Mutating a minibinder against putative tail tubular protein A

The target is putative tail tubular protein A, or possibly one domain of it.

Target sequence: MQLLEAINISLRAIGESEVVSESTSNPTAGIIKSAITQHRRSLLATGWWFNTVEQTITPTADYRITPPSNALAIYGITGNKLAVRDGWLYDLINQSNRFTEATYIKAFIDYDFEDLPEYAAQYIANRVAAETYRNDIGVDSNFQSLTSDSEECYSLLFREHARNQSRSTVQSRRFRKVNSARFV

Starting binder sequence: DFEDALKRFKRKMRDFLDDVLDADDDVDKDFFKNAFRQLFKMFADRLPGNDDARKRLRSIFESFIRAFDDNQ

Here is the predicted structure of the unmutated complex.
């Protein structure tokens, strides 16, 4: 989904004229763009299958590691504890930004809106449309429909994420089935 | 109708729990709890301001999270 399409979904939801460019000076479109960015970063910060990258990073000649420039979060994979300090990867256990060996990381990448899977983009667009409607018009049956649409998109994205995780053994499935029955 | 909407929401949440129980990555426990919290928040956003409805939803959410934790 293009960013312009997502902006115009929200504009149509509140009965305003569509814009022809995402670089528009329209103030309402500016608020919608800010909301899209906020929801995109919030969604991606939790780490989905499509924005989780595992990689090995080799230190430079001065023993420092530059983290991925578009990372929202970074974790060590092999029991190491990592942070970012002053633009450098930092080892929390050794309390140092110097690394003598390759380091294995997991990072949550901040992708542009147009690079997202379709269900993620549809969720963000519908969620922003619902919130734009609520802020401009209020809570009515149309707001409830917009919120329900965003909920369905999130549900589809969540199910896709669960399917992209490694499957457990039959033992885990039996145990979880018993507990699922008690929830009813 | 709130009761009908709640019934459909509880069925949806059970389906999500079943999908999560099929996953074998226990490392993402916090991810799945956050996802469930977002689904409950979106459902709560659809409700008119009603303290009893919100109390019932919170109780259902806590029961759901407890069921998830007992599988880990």
């Amino acid at each position: 989904m293009q960013l312009l399409e997502a902006i115009n979904i929200s504009l149509r939801a509140i009965g305003e004229s569509e814009v022809v460019s995402e670089s528009t000076s329209n103030p309402t479109a500016g608020i919608i763009k800010s909301a899209i960015t906020q929801h995109r970063r919030s969604l991606l910060a939790t780490g989905w299958w499509f924005n989780t990258v595992e990689q090995t990073i080799t230190p430079t000649a001065d023993y420092r590691i530059t983290p991925p420039s578009n990372a929202l979060a970074i974790y060590g994979i092999t029991g190491n504890k990592l942070a970012v300090r002053d633009g450098w990867l930092y080892d929390l256990i050794n309390q140092s930004n110097r690394f003598t060996e390759a380091t294995y990381i997991k990072a949550f990448i901040d992708y542009d809106f147009e690079d997202l899977p379709e269900y993620a983009a549809q969720y963000i667009a519908n969620r922003v449309a619902a919130e734009t409607y609520r802020n401009d018009i209020g809570v009515d049956s149309n707001f409830q429909s917009l919120t329900s649409d965003s909920e369905e998109c999130y549900s589809l994205l969540f199910r896709e994420h669960a399917r992209n995780q490694s499957r457990s053994t039959v033992q885990s499935r039996r145990f979880r089935k018993v507990n699922s029955a008690r929830f009813v | 109708d709130f009761e009908d909407a709640l019934k459909r929401f509880k069925r949806k949440m059970r389906d999500f729990l079943d999908d999560v129980l099929d996953a074998d990555d226990d490392v993402d426990k916090d991810f799945f709890k956050n996802a469930f919290r977002q689904l409950f928040k979106m459902f709560a956003d659809r409700l008119p301001g009603n303290d009893d409805a919100r109390k019932r939803l919170r109780s259902i959410f806590e029961s759901f999270i407890r069921a998830f934790d007992d599988n880990q």

All structures and outcomes here are computed predictions, with no binding measurements behind them.

The first mutant, L39->A, ranks lower than the starting design, which remains the parent. L39 in the binder's second helix rests against target Y154, and with alanine there is no reliable pose. A methyl group is probably too small to cover that ring.

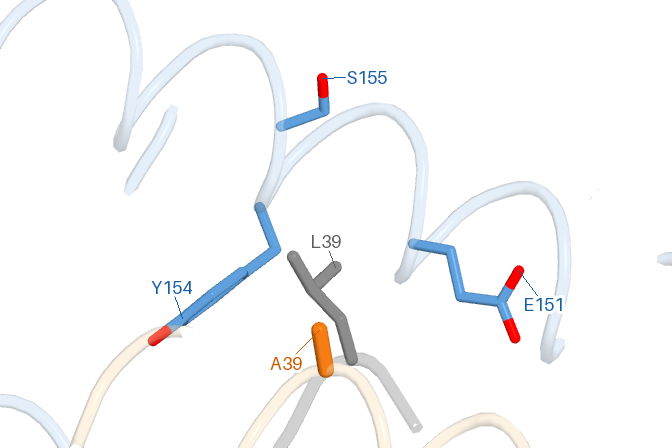
L39->A near target E151, Y154 and S155, with the old side chain gray, the new one orange and target residues blue. Dashes in these pictures mark polar contacts in a single prediction; the text counts only contacts that most of the models share.

With D19->L, predicted affinity is much higher, and this mutant becomes the parent. The aspartate in the first helix formed a salt bridge with target R159, whereas leucine packs against both R159 and A162. Arginine has a long hydrocarbon stem, and covering it is plausibly worth more than pairing with its charge. Binder K12 also trades a salt bridge to target E152 for a hydrogen bond to S155.

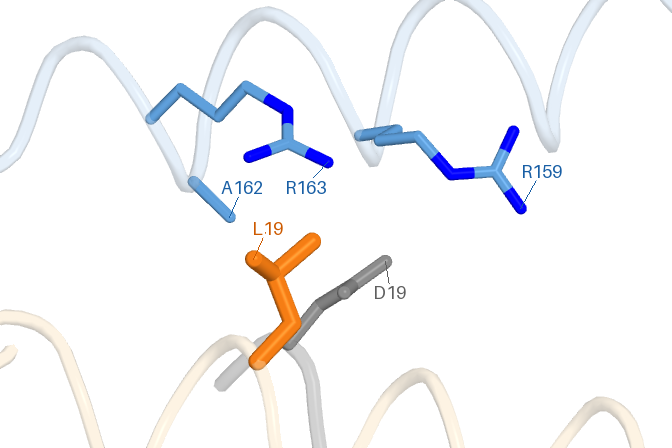
D19->L beside target R159, A162 and R163.

K10->R + L21->R + D22->E + Q38->F ranks far lower. Neither new arginine finds a steady partner, and E22 only grazes target S166. F38 adds target Y123 to the Y154 contact that glutamine had, but the binder moves and its K12 loses the hydrogen bond to S155. No single mutation can be blamed.

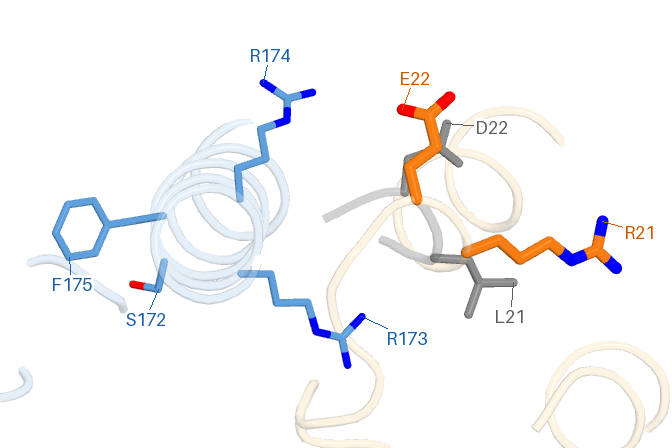
D22->E and L21->R near target S172, R173, R174 and F175.

The modelled interface improves with D28->S + N34->R + M42->I, and all three are carried forward. I42 keeps the methionine's contacts with target Y123, E151 and Y154 and adds R127, so a branched hydrophobic residue seems to suit this patch. R34 hydrogen-bonds to the backbone of target A45, where asparagine merely brushed T46, while position 28 has no stable contact before or after. In the adjusted pose, binder V27 reaches target F108 and binder Q38 hydrogen-bonds to Y123. The credit belongs to the set.

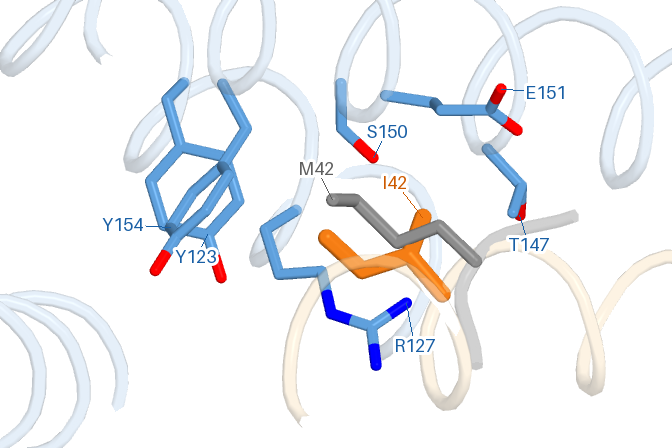
M42->I among target Y123, R127, T147, S150, E151 and Y154.

For F9->Y + R14->K + D22->E + F31->M, predicted affinity is much lower, and the complex cannot be modelled with confidence. In the parent, F9 lies against target E151, R14 contacts S180 and F183, D22 pairs with R174, and F31 sits among T46, G47, W48 and H161. Replacing that well-surrounded ring with a flexible methionine is a plausible cause, though only one of several.

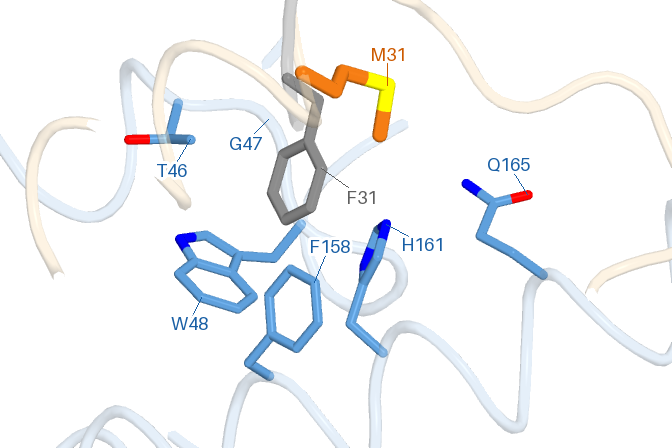
F31->M laid onto the parent's pose, with target T46, G47, W48, F158, H161 and Q165.

F9->K + K10->A + L39->Q + I42->V also ranks far below the parent. Binder positions 9 and 10 let go of target E151 and F183, respectively, and the pose changes. Q39 still meets target Y154 but brings a polar amide to the ring, while the shorter V42 only skims Y123 and R127. Thinner hydrophobic packing may account for part of the loss.

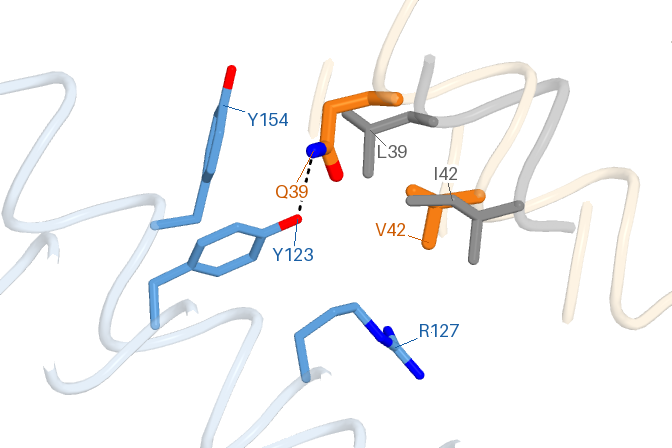
I42->V and L39->Q near target Y123, R127 and Y154, with the old binder laid onto the new pose.

With F31->Y + A35->T + I42->V, the modelled interface deteriorates sharply, leaving no trustworthy pose. The parent's A35 fits against target Y154 and F158, where a branched threonine may lack room. Tyrosine adds a hydroxyl to the site by target W48 and H161, and valine again shortens binder position 42. Any of these could disturb the second helix's fit.

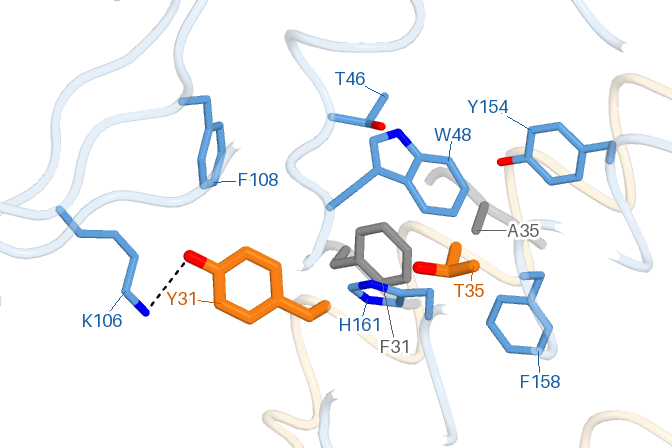
F31->Y and A35->T with target T46, W48, K106, F108, Y154, F158 and H161.

Predicted affinity is much lower for L17->I + D22->E + F64->L. I17 packs on target F175 and N179, where leucine only brushed S180 and F183, and L64 in the third helix keeps the phenylalanine's contact with F183. However, E22 gives up the salt bridge to target R174, and binder F9 and V27 leave E151 and F108. This mixed exchange does not clearly explain so large a drop.

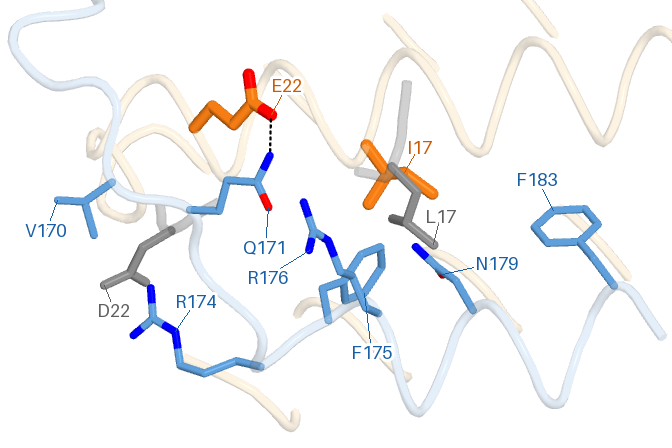
L17->I and D22->E near target V170, Q171, R174, F175, R176, N179 and F183.

The single mutation K12->I ranks far lower. Lysine forms a salt bridge with target E151 and a hydrogen bond with S155, and isoleucine can make neither, only grazing S155. The binder shifts, and new salt bridges from its R8 to target E151 and its D15 to R159 do not compensate. This polar site appears to need lysine's reach and charged tip.

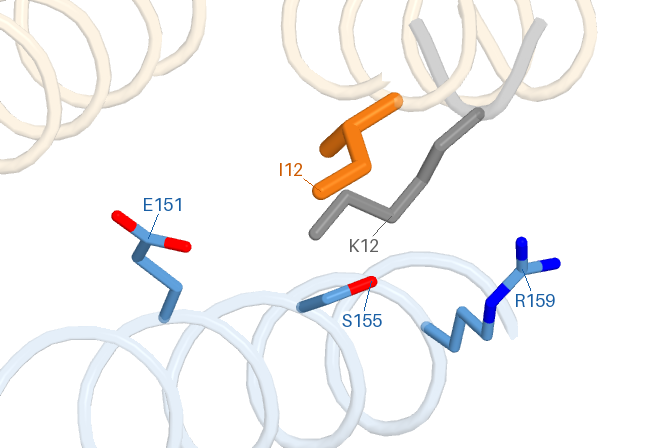
K12->I beside target E151, S155 and R159.

D18->T + K41->Y + I42->D makes the modelled interface deteriorate badly. Binder positions 18 and 41 have little contact before or after. D42 hydrogen-bonds to target Y123 and pairs with R127, but abandons the isoleucine's packing, including that on E151 and Y154. The likely lesson is that a nearby arginine does not justify putting a carboxylate into a hydrophobic contact, although the mutation is not tested alone.

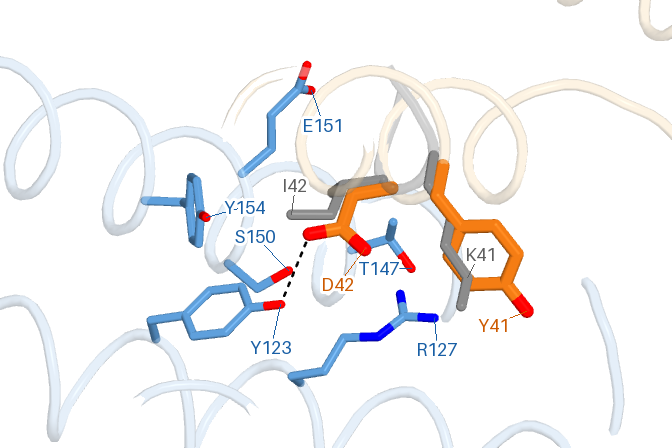
I42->D and K41->Y with target Y123, R127, T147, S150, E151 and Y154.

On its own, K10->R leaves predicted affinity essentially unchanged, and the parent stays. Lysine lies against target F183 and arginine has no lasting contact, so that interaction seems dispensable.

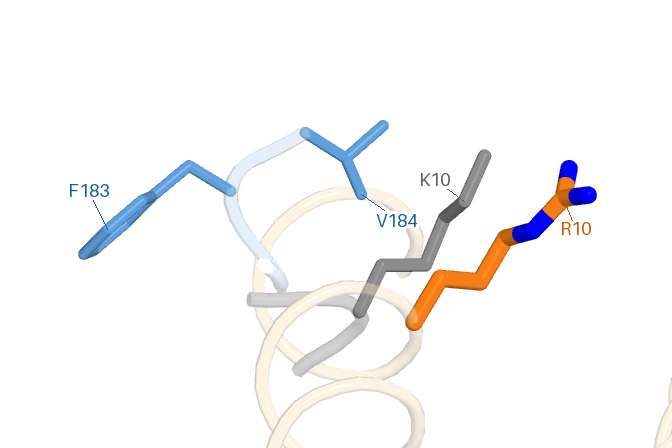
K10->R near target F183 and V184.

D18->L + L21->E + D22->E + D45->H ranks higher and becomes the parent. Where D18 barely reached target S180, L18 packs along R176 and K177 and makes a backbone hydrogen bond to R176. Binder position 21 leaves R176 for the target's S166 to S168 loop, whose hydroxyls and backbone suit a carboxylate and hydrogen-bond to E21. E22 swaps the R174 salt bridge for a backbone hydrogen bond to target R167. H45 replaces salt bridges to target R127 and R134 with a hydrogen bond to R127 and packing on F143 and T147. Binder R34 loses its backbone partner. E22 also occurs in mutants that rank lower, so its neighbors may matter more.

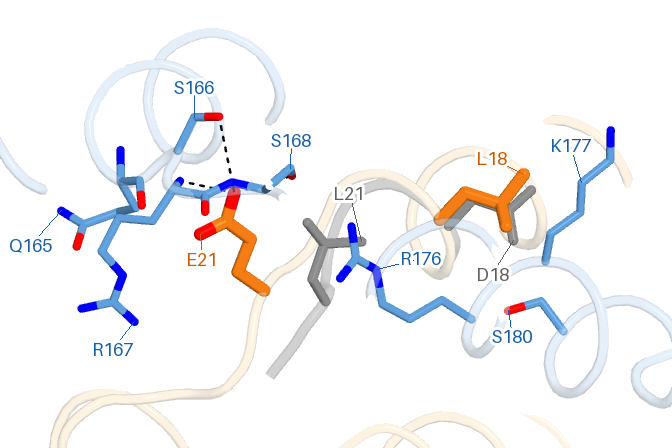
L21->E and D18->L with target Q165, S166, R167, S168, R176, K177 and S180.

The modelled interface deteriorates greatly with F16->M + Q38->F + P48->R. Binder F16 spans target S155, F158 and R159, but methionine retains only F158. F38 spreads onto target S42 and L43 at the price of the hydrogen bond to Y123. In a binder loop, R48 comes up against target R134, which proline did not engage. The pose moves and binder K12 loses its salt bridge to E151.

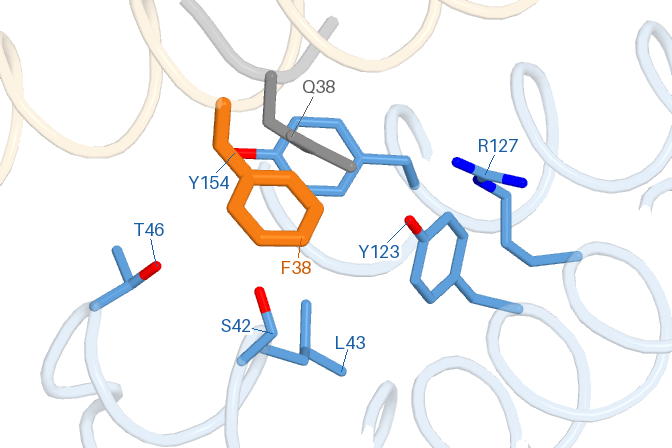
Q38->F among target S42, L43, T46, Y123, R127 and Y154.

P48->R alone ranks far lower too. The arginine again sits beside target R134, the binder shifts, and its F9 and K12 lose their interactions with target E151. Charge repulsion is a likely cause, and losing proline's rigidity may contribute. Since this mutation suffices for a large drop, the previous mutant says little about M16 or F38.

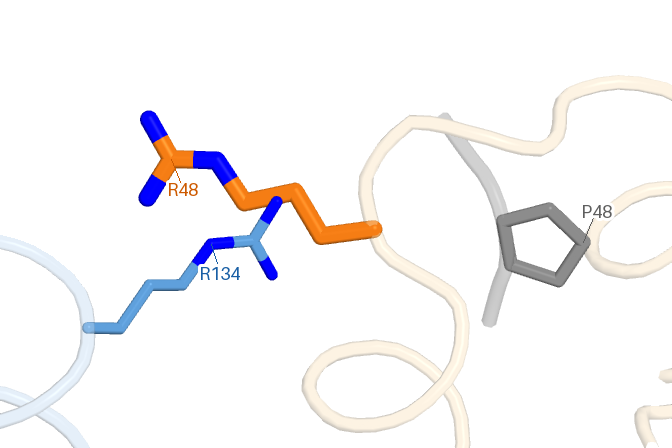
P48->R beside target R134, with the old binder laid onto the new pose.

For R14->N + F16->M + D24->G + H45->D, predicted affinity is far lower. N14 exchanges packing on target S180 and A181 for a hydrogen bond to the F183 backbone, and M16 again holds only F158. G24 forfeits a salt bridge to target R167 and probably loosens the binder's loop. D45 pairs with target R127 but leaves F143 and T147. The pose shifts, and the effects cannot be separated.

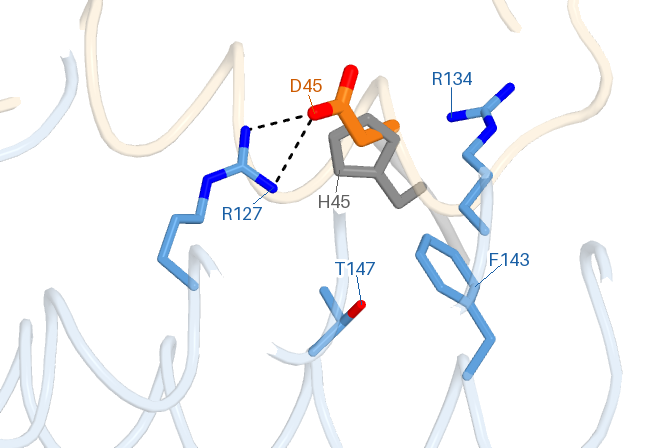
H45->D near target R127, R134, F143 and T147.

F16->M + D24->G + Q38->F + H45->D likewise ranks much lower, with the binder displaced. F38 again trades the hydrogen bond to target Y123 for broader packing, and D45 pairs with both R127 and R134. Neither offsets the losses, which include binder M16's reduced footprint and G24's missing link to target R167. The recurrence makes these two suspects, without isolating either.

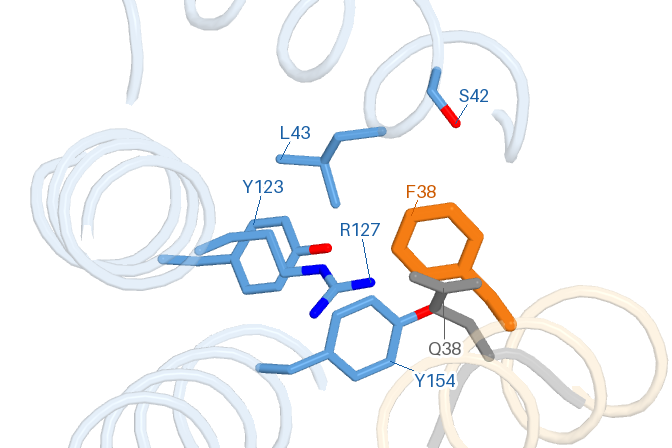
Q38->F with target S42, L43, Y123, R127 and Y154.

With L17->A + V27->I + F31->W + D70->E, the modelled interface deteriorates severely. A17 no longer reaches target S180 and F183, I27 loses the valine's seat on Y75, K106 and F108, and E70 drops faint contacts with F175 and N179. W31 keeps most of the phenylalanine's neighbors and hydrogen-bonds to the backbone of target G47. Its bulk may help drive the accompanying change of pose, but that is conjecture.

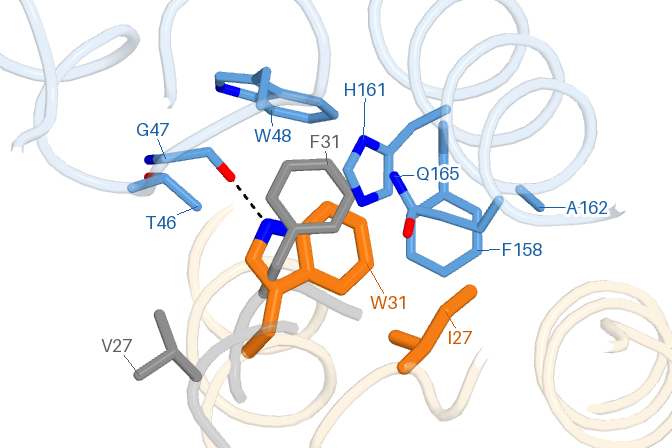
F31->W and V27->I near target T46, G47, W48, F158, H161, A162 and Q165.

Reverting with H45->D alone gives about the same rank, so the parent is kept. A salt bridge to target R127 apparently serves as well as the histidine's hydrogen bond and its packing on F143 and T147. This suggests that the earlier gain came mainly from the mutations at binder positions 18, 21 and 22, and that D45 is not what sinks the two mutants carrying G24.

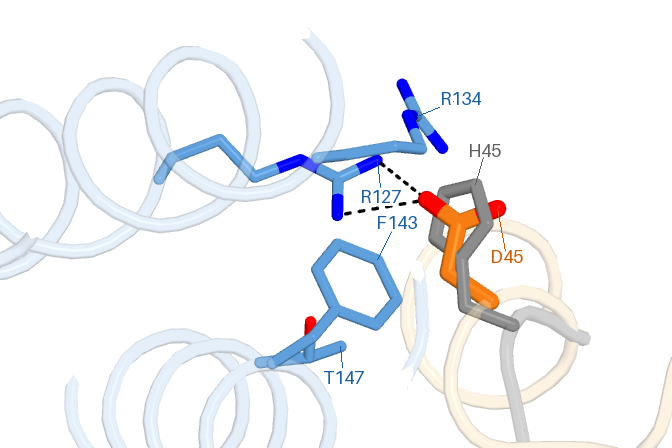
H45->D alone, with target R127, R134, F143 and T147.

The best design overall is this parent, D18->L + D19->L + L21->E + D22->E + D28->S + N34->R + M42->I + D45->H. It ranks far above the start and has a confidently predicted interface.

Final binder sequence: DFEDALKRFKRKMRDFLLLVEEADDDVSKDFFKRAFRQLFKIFAHRLPGNDDARKRLRSIFESFIRAFDDNQ

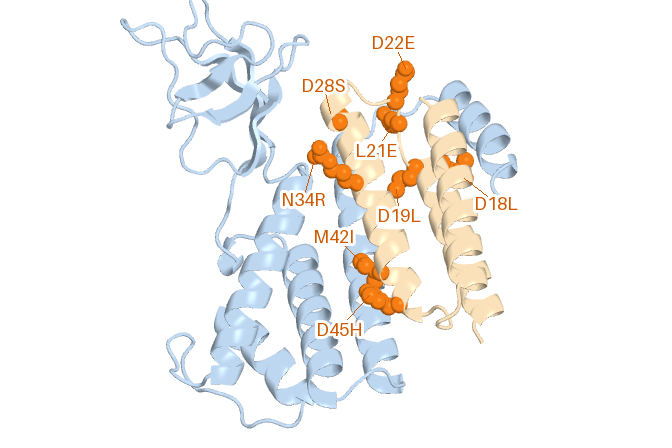
The final complex, with the target pale blue, the binder pale orange and side chains that differ from the start as orange spheres.

The predictions favor a hydrophobic face against target Y123, Y154, F158 and H161, supplied by binder F16, F31, F32, A35, F36, L39 and I42. Single mutations give the firmest guidance: leucine rather than alanine at 39, leucine rather than aspartate at 19 against target R159 and A162, and lysine rather than isoleucine at 12 for target E151 and S155. Combined mutants point more tentatively to leucine at binder position 18 along target R176 and K177, and to acidic residues at 21 and 24 for the target's S166 to S168 loop. Binder position 10 accepts lysine or arginine, and 45 accepts histidine or aspartate. The models argue against arginine at binder position 48 beside target R134 and, less certainly, against shrinking or charging I42 or replacing the phenylalanines at 16 and 31.